# Fitting an antibody to ribosomal protein eL18

A surface that mixes small hydrophobic side chains, exposed backbone and charges of both signs poses an awkward problem: a binder must cover the greasy parts without stranding polar groups away from water. An antibody Fv faced such a site on large ribosomal subunit protein eL18 from a Nitrososphaeria archaeon. Every structure and effect on binding described here was computed, not measured.

Target: MKKKSENPVLKETIEALKKVAEGRNEAFWSSVLEKLSSPRSRMSVVNVGKISRLTKENDLVLVPGKLLGGGLIDHPVKVGALSASRSAVEKITAVGGSVMSLTDLAKQNPRGSGIIVMGG

Starting antibody: VH: QVQLQQSRAELARPGASVKMSCKASGYTLNFAMIQWVKQRPGQALEWIGYIFFPEGSTKNNQKFKDKATLTADKSSSTAYMQLSSLTSDDSAVYYCARIDAGSGYWGQGTTLTVSS VL: DIVLTQSPAILSVTPGDSVSLSCRASQSVNKILHWYQQRSHESPRLLITYASRLASGIPSRFSGNGSGTDFTLNINSVETEDFGMYFCQQLNNSPYTFGGGTKLEIK

Predicted starting complex, target first:
Amino acid sequence: MKKKSENPVLKETIEALKKVAEGRNEAFWSSVLEKLSSPRSRMSVVNVGKISRLTKENDLVLVPGKLLGGGLIDHPVKVGALSASRSAVEKITAVGGSVMSLTDLAKQNPRGSGIIVMGG
Amino acid sequence: QVQLQQSRAELARPGASVKMSCKASGYTLNFAMIQWVKQRPGQALEWIGYIFFPEGSTKNNQKFKDKATLTADKSSSTAYMQLSSLTSDDSAVYYCARIDAGSGYWGQGTTLTVSS
Amino acid sequence: DIVLTQSPAILSVTPGDSVSLSCRASQSVNKILHWYQQRSHESPRLLITYASRLASGIPSRFSGNGSGTDFTLNINSVETEDFGMYFCQQLNNSPYTFGGGTKLEIK
Repeated sequence: MKKKSENPVLKETIEALKKVAEGRNEAFWSSVLEKLSSPRSRMSVVNVGKISRLTKENDLVLVPGKLLGGGLIDHPVKVGALSASRSAVEKITAVGGSVMSLTDLAKQNPRGSGIIVMGG
Repeated sequence: QVQLQQSRAELARPGASVKMSCKASGYTLNFAMIQWVKQRPGQALEWIGYIFFPEGSTKNNQKFKDKATLTADKSSSTAYMQLSSLTSDDSAVYYCARIDAGSGYWGQGTTLTVSS
Repeated sequence: DIVLTQSPAILSVTPGDSVSLSCRASQSVNKILHWYQQRSHESPRLLITYASRLASGIPSRFSGNGSGTDFTLNINSVETEDFGMYFCQQLNNSPYTFGGGTKLEIK
């Protein structure tokens, strides 16, 4: 996959995830790297309402793109995203959830176990 | 696991300005919402506003609009609050705290004393 | 601004008692209300989010309920470390106001 992004956050994220993918259980993060390297995957948009419908309390979610605040959520989730709107972060944190970088999600979950990928 | 370290106590004269810092460490500052809160001795907490790190955008309590200016430096993971035109009413402990609910972390507070 | 009124202002109890603290909002805040504990000379500590969700590391003797304008923090069998101030905060509407607090003190 040819990368064309001048986005420094995306570049740093890809570099960090390559290091995670070199370890054991690298298949999950290698798949995420492929999604991030595709222009279509980098432009994924996932609203909070979609997360609400497809998750349970304390699920781990990966958005290989932008997290937006459309819809409602009533349970905590932990979401890793490339970017997130203020509205999305407000809604997720209001119910006890959290939003983090893809790099932080990878550091906390190097094997990718239990992560639900959305938008990719 | 301490997430927020605030700057040292400040002593200032009326009319001056001070700039306090709140440095975050550990995971998750990338999408952090950092609120600032004032507490005078023996009094309730007053909400000043918050800053959203990715954008540097703020929400501010109108009461503090001309008093407090919130900024952030993403490269140092530090939020700042500048208080201007200080009076004795500004003497208080100022806290920074994450709004991101699962963490619940508060800084240790910065005491400001404004005296003639 | 949304005014949060906490009652009682002071609650004197003996360890082992069960208590309820009230927070009433001047208009609906849905369930977007948090509870904090502040012991003497300490920073506030998050207890409850979203009216009823126990924060990480908080003992199960704490619980919360309510929606709209009326909210309650419950402490079942108060322990000696529970004495101090309790505040509610709403995050439904800016400014994100706090209540005046309830002091829980030993009888």

Numbering runs sequentially along each chain. H: and L: mark the antibody's heavy and light chains, and unprefixed residues belong to the target.

Initially, H:Phe31 lay against Ser83, Ala84, Val99 and Met100, while the second heavy-chain binding loop, CDR-H2, gathered around Arg86 and Glu90. CDR-H3 met Thr93 and Gly96, and the light chain reached across Ala94 and Val95 to Glu57. Each mutant was built on and compared with the best design so far, called the reference.

## H:F31G and L:I32L

Predicted engagement of the target waned sharply with H:F31G and L:I32L. H:Phe31 had covered the patch around Val99, and L:Ile32 had rested on Ala94. The mutant could not be placed reliably, so its contacts offered no explanation. Removing a whole aromatic ring was a plausible cause, although the changes were not separated. Neither was kept.

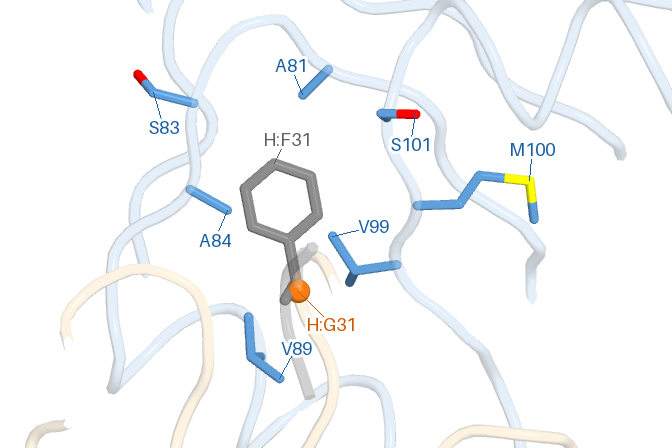
H:F31G beside Ser83, Ala84, Val99 and Met100, with the old side chain gray, the new orange and target residues blue. Dashes in these pictures mark polar contacts in a single prediction; a bond that most other predictions lack is treated as absent in the text.

## H:I99V and L:Y96H

Together, H:I99V and L:Y96H were predicted to be neutral for binding. Shortening H:Ile99 removed a glancing contact with Thr93. In CDR-L3, histidine only brushed Glu90, where tyrosine had made a hydrogen bond. That bond therefore seemed dispensable, and the reference stood.

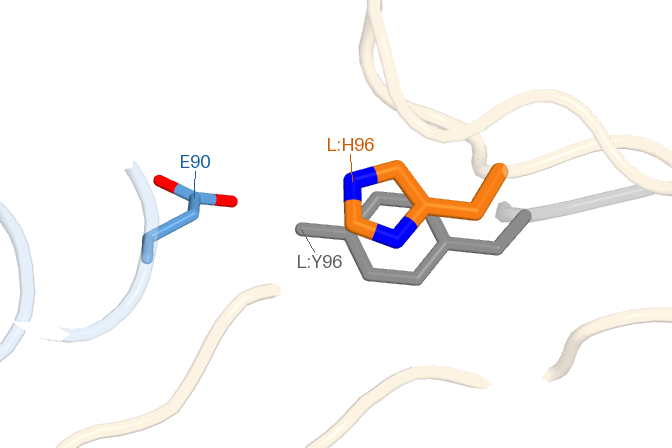
L:Y96H beside Glu90.

## H:F52N and L:Y50I

Modelled binding moved steeply downward after H:F52N and L:Y50I, and both were dropped. H:Phe52 had lain across Ser85, Arg86 and Val89, whereas asparagine scarcely reached the last two. L:Ile50 preserved the tyrosine's contact with Val95, and new light-chain contacts with Ala94 did not compensate. The loss of either ring, or both, could have been responsible.

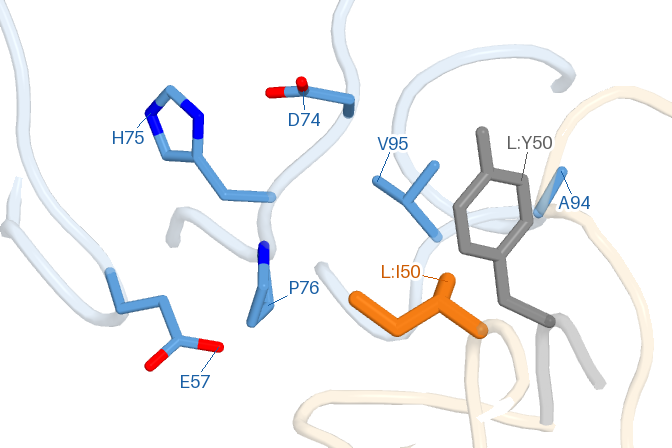
L:Y50I near Asp74, Pro76, Ala94 and Val95.

## H:F31H and L:Y96H

The mutant carrying H:F31H and L:Y96H was predicted to perform worse than the reference and was discarded. H:His31 retained the phenylalanine's partners and added a hydrogen bond to the Ala81 backbone, but neighbouring H:Tyr27 and H:Asn30 lost interactions. L:His96 made no lasting contact. Because L:Y96H had been tolerated earlier, suspicion fell on placing a more polar ring against Val99 and Met100.

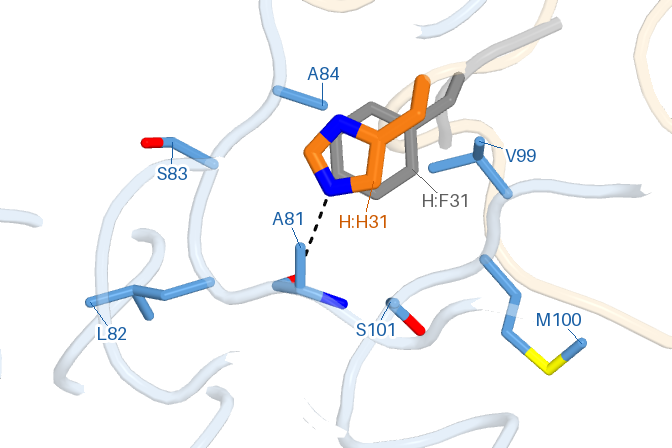
H:F31H among Ala81, Ser83, Ala84, Val99 and Met100.

## H:T28P and H:T58N

With H:T28P and H:T58N, computed engagement persisted essentially unchanged. Proline settled against Asp104, which threonine had only grazed. H:Asn58 kept the hydrogen bond to Arg86, understandably, since that bond used the antibody's backbone and needed no particular side chain. Neither change was adopted.

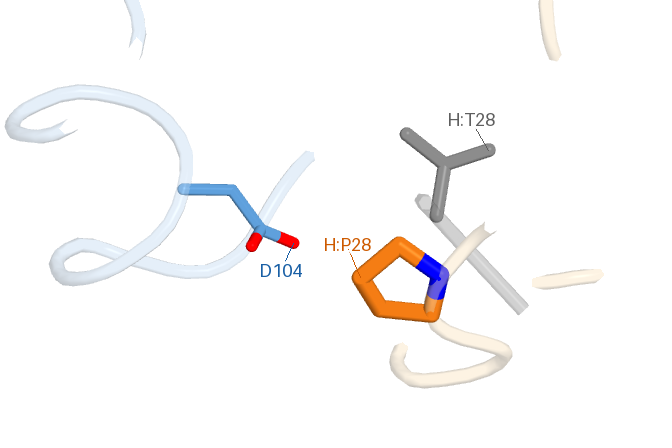
H:T28P beside Asp104, with the old binder laid onto the new pose.

## H:G102N and L:Y96D

Applied to the reference, H:G102N and L:Y96D were predicted to be detrimental. H:Gly102 had skimmed Gly96 and Gly97, and L:Tyr96 had bonded to Glu90, but neither replacement held a steady contact. L:Ile32 also left Ala94. Introducing aspartate where tyrosine had faced a glutamate may have caused repulsion, though the asparagine could have contributed too. Both were set aside.

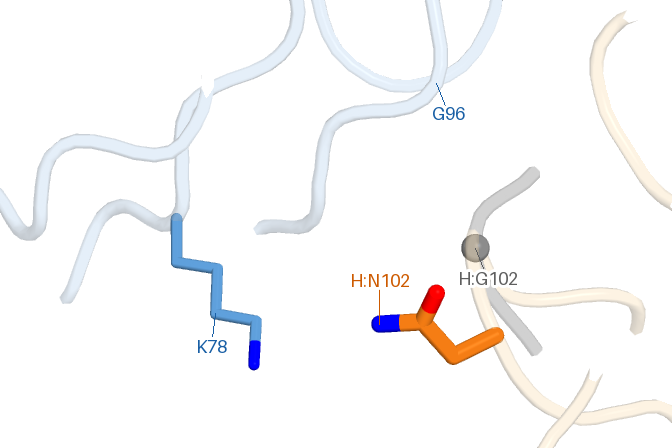
H:G102N with Lys78 and Gly96.

## H:F52L and L:R53D

After H:F52L and L:R53D, predicted binding moved downward, leaving the reference in place. Leucine still met Arg86 and Val89 but lost Ser85. In CDR-L2, L:Arg53 had formed a salt bridge with Glu57, bonded to the Asp74 backbone and leaned on Pro76. Aspartate surrendered all of this and put negative charge near Glu57, a likely penalty that could not be separated from the leucine's effect.

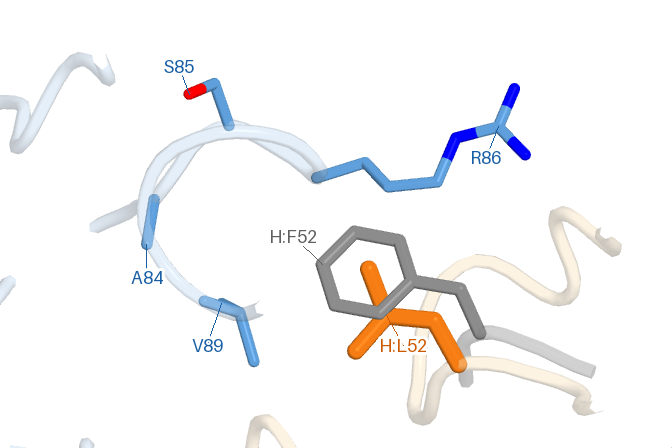
H:F52L beside Ser85, Arg86 and Val89.

## H:T28S and L:R53F

The H:T28S and L:R53F mutant performed better in the prediction and became the reference. H:Ser28 made a backbone hydrogen bond to Asp104, replacing a marginal contact. L:Phe53 gave up the arginine's polar bonds and spread against Glu57, His75 and Pro76. Exposed salt bridges often yield little because water competes for both charges, so ring packing may have been a good exchange. The credit nevertheless belonged to the pair.

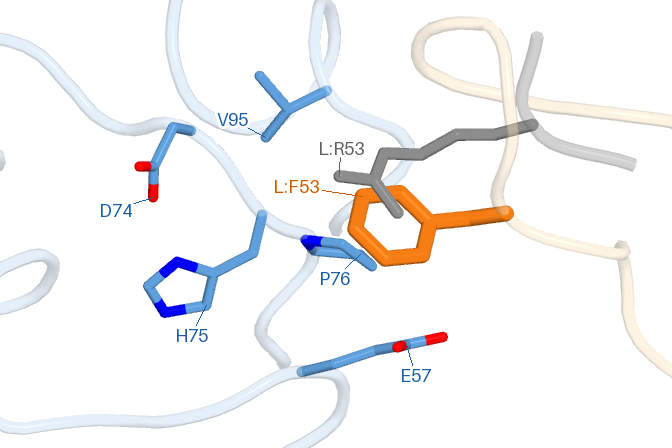
L:R53F near Glu57, Asp74, His75 and Pro76.

## H:S57Y and H:G102R

Modelled engagement waned with H:S57Y and H:G102R, so neither was retained. Tyrosine pressed on Arg86, which serine had hardly reached. Arginine traded glycine's backbone bond with Gly97 for a salt bridge to Glu57 and contacts with Asn58, Pro76 and Gly96. Meanwhile, H:Tyr50 and H:Thr58 lost their hold on Arg86. Disturbing that arrangement may have cost more than the new contacts returned.

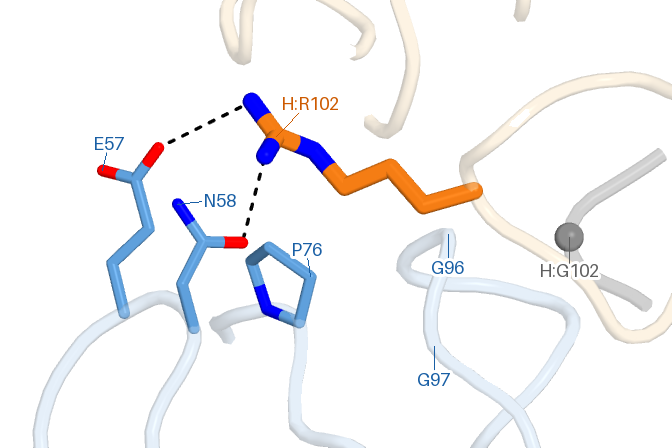
H:G102R among Glu57, Asn58, Pro76, Gly96 and Gly97.

## H:D100G and L:I32Y

H:D100G with L:I32Y was predicted to be beneficial, and both entered the reference. H:Asp100 had shared a backbone hydrogen bond with Val99, whereas glycine merely skirted Thr93 and Gly97. L:Tyr32 rested on Ala94 as isoleucine had, and L:Tyr96 lost its bond to Glu90. These contacts did not explain the gain. Removing a charge, freeing CDR-H3 or broadening the cover over Ala94 remained possibilities.

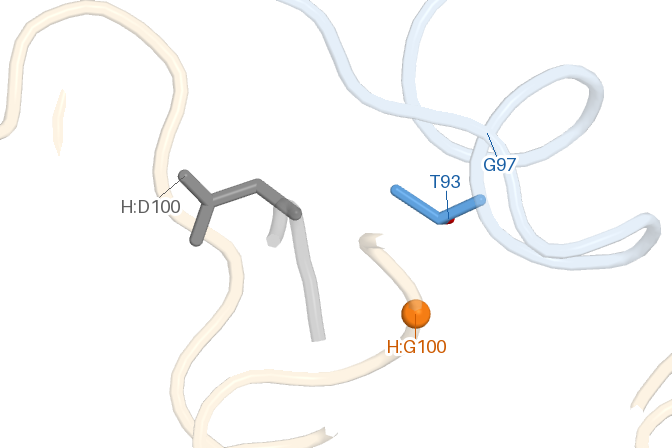
H:D100G near Thr93 and Gly97, with the old binder laid onto the new pose.

## H:N30T and H:G102K

Computed binding moved neither up nor down appreciably after H:N30T and H:G102K. Threonine sat more fully against Ser101 than asparagine had, while lysine, like the glycine before it, found no stable partner. The closer fit brought no evident benefit in this pairing, and the reference stayed.

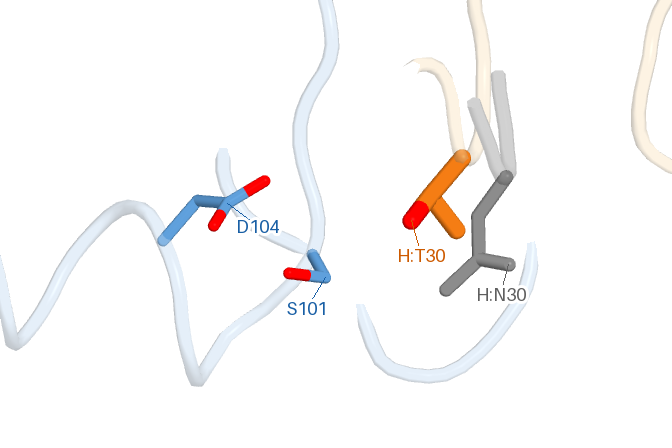
H:N30T beside Ser101 and Asp104.

## H:F52Y and H:A101G

The H:F52Y and H:A101G mutant was predicted to perform on a par with the reference and was not kept. Tyrosine preserved the ring's contacts with Ser85, Arg86 and Val89 and added a hydrogen bond to the Ala84 backbone, perhaps only repaying the cost of taking its hydroxyl out of water. H:Gly101 maintained alanine's backbone bond with Gly97.

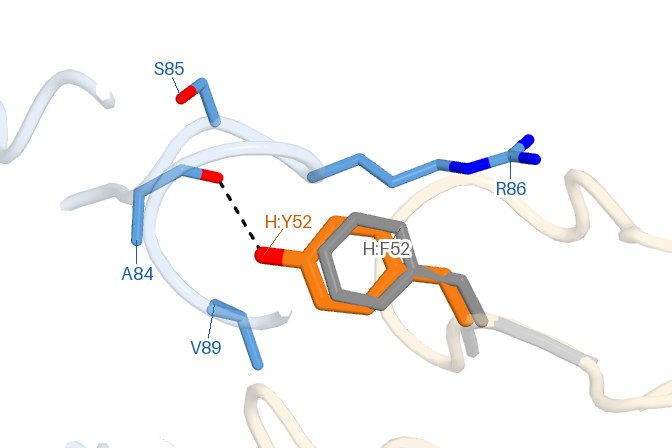
H:F52Y beside Ala84, Ser85, Arg86 and Val89.

## H:A101G and H:G102K

Predicted engagement remained much the same with H:A101G and H:G102K. H:Gly101 extended the backbone bonding from Gly97 to include Gly96, and lysine gave a previously idle position a salt bridge to Glu57. Immobilising a flexible loop and a long side chain may have offset these gains. The reference was unchanged.

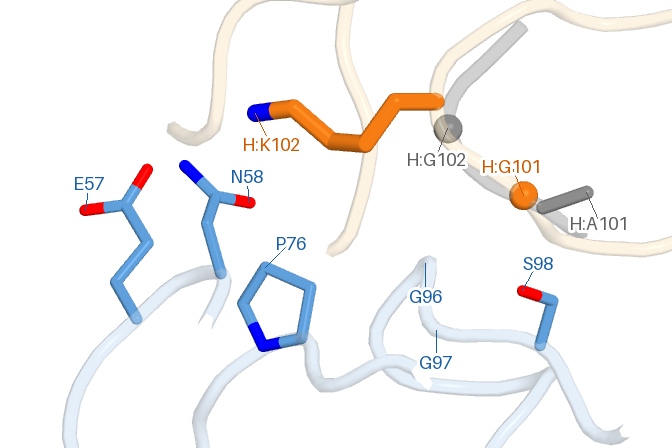
H:A101G and H:G102K near Glu57, Gly96 and Gly97.

## H:F52T and H:T58G

H:F52T and H:T58G were predicted to be roughly neutral and were not carried forward. Threonine lost the ring's contacts with Ser85, Arg86 and Val89, and the backbone bond from H:Thr58 to Arg86 faded to a light touch with glycine. H:Met33 gained contact with Thr93, but that hardly explained such tolerance. Evidently this reference did not require H:Phe52, which cautioned against blaming earlier declines on that position alone.

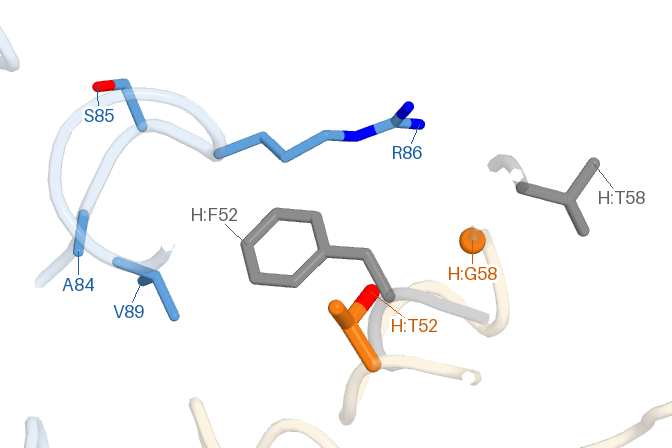
H:F52T and H:T58G with Ser85, Arg86 and Val89.

## H:N30T and H:M33L

Modelled binding moved upward after H:N30T and H:M33L, making this mutant the reference. Threonine again sat closer against Ser101, and leucine took over methionine's contacts with Val89 and Glu90. Since H:N30T had brought no gain alongside H:G102K, leucine seemed the likelier contributor, although it was never tested alone. Its branched, less flexible side chain may have covered the same surface at a lower entropic cost.

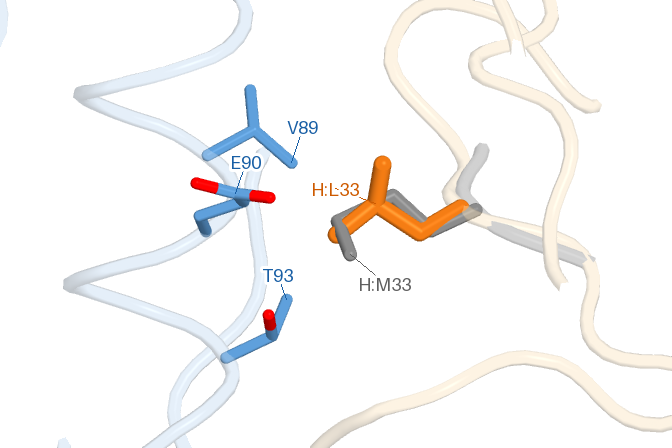
H:M33L beside Val89, Glu90 and Thr93.

## H:A101G and H:G102K revisited

On the updated reference, H:A101G and H:G102K gave about equal predicted performance. Glycine preserved alanine's backbone bond to Gly97, while lysine, replacing an unengaged glycine, only grazed Glu57, Asn58 and Gly96. H:Arg98 lost its bond to the Val99 backbone. The earlier salt bridge did not recur, suggesting it was incidental, and neither change was kept.

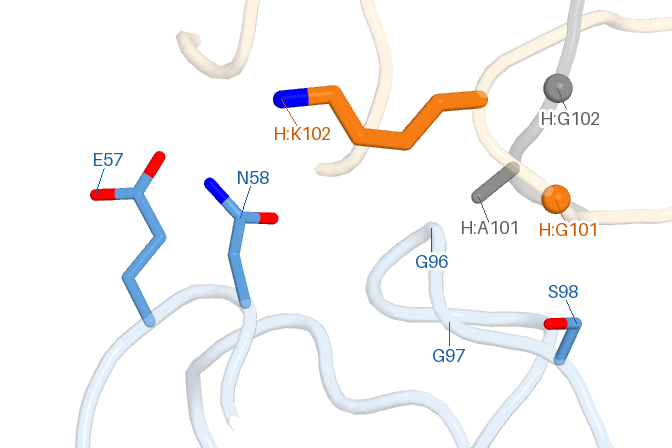
H:A101G and H:G102K near Glu57, Asn58, Gly96 and Gly97.

## What the predictions favored

The best design combined H:T28S, H:N30T, H:M33L, H:D100G, L:I32Y and L:R53F. It had a confidently modelled interface and was predicted to bind far better than the starting antibody.

Final antibody: VH: QVQLQQSRAELARPGASVKMSCKASGYSLTFALIQWVKQRPGQALEWIGYIFFPEGSTKNNQKFKDKATLTADKSSSTAYMQLSSLTSDDSAVYYCARIGAGSGYWGQGTTLTVSS VL: DIVLTQSPAILSVTPGDSVSLSCRASQSVNKYLHWYQQRSHESPRLLITYASFLASGIPSRFSGNGSGTDFTLNINSVETEDFGMYFCQQLNNSPYTFGGGTKLEIK

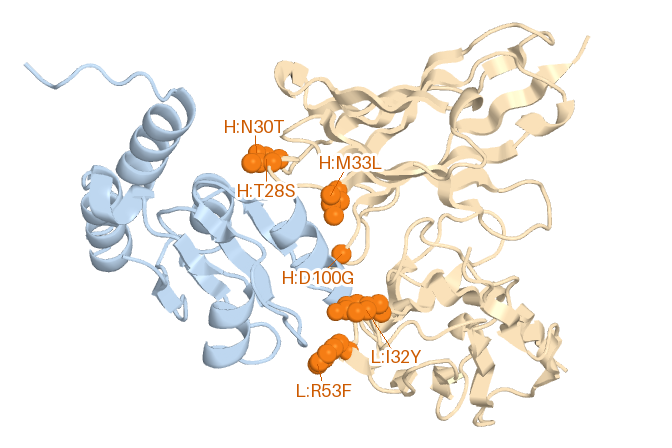
The final complex, with the target pale blue, the binder pale orange and side chains that differ from the start as orange spheres.

The predictions favored nonpolar coverage across the site. On the heavy chain, that meant H:Phe31 over Ala84, Val99 and Met100, with aliphatic H:Leu33 against Val89. On the light chain, it meant aromatic rings: L:Tyr32 on Ala94, L:Tyr50 on Val95 and L:Phe53 against His75 and Pro76. Because changes came in pairs, these individual preferences remained inferences.

Polar groups completed the interface. H:Tyr50, H:Ser57 and the H:Thr58 backbone bonded to Arg86, while H:Tyr50 and H:Lys59 held Glu90. Small residues sufficed at heavy-chain positions 100 to 102, where backbone met Gly97, and H:Phe52 was replaceable in some settings.

The predictions disfavored mutants that removed the H:Phe31 ring or made it polar, stripped the H:Phe52 and L:Tyr50 rings together, introduced aspartate at positions facing Glu57 or Glu90, or enlarged H:Ser57 and H:Gly102 together. An extra hydrogen bond or salt bridge was, by itself, a poor guide to better predicted binding.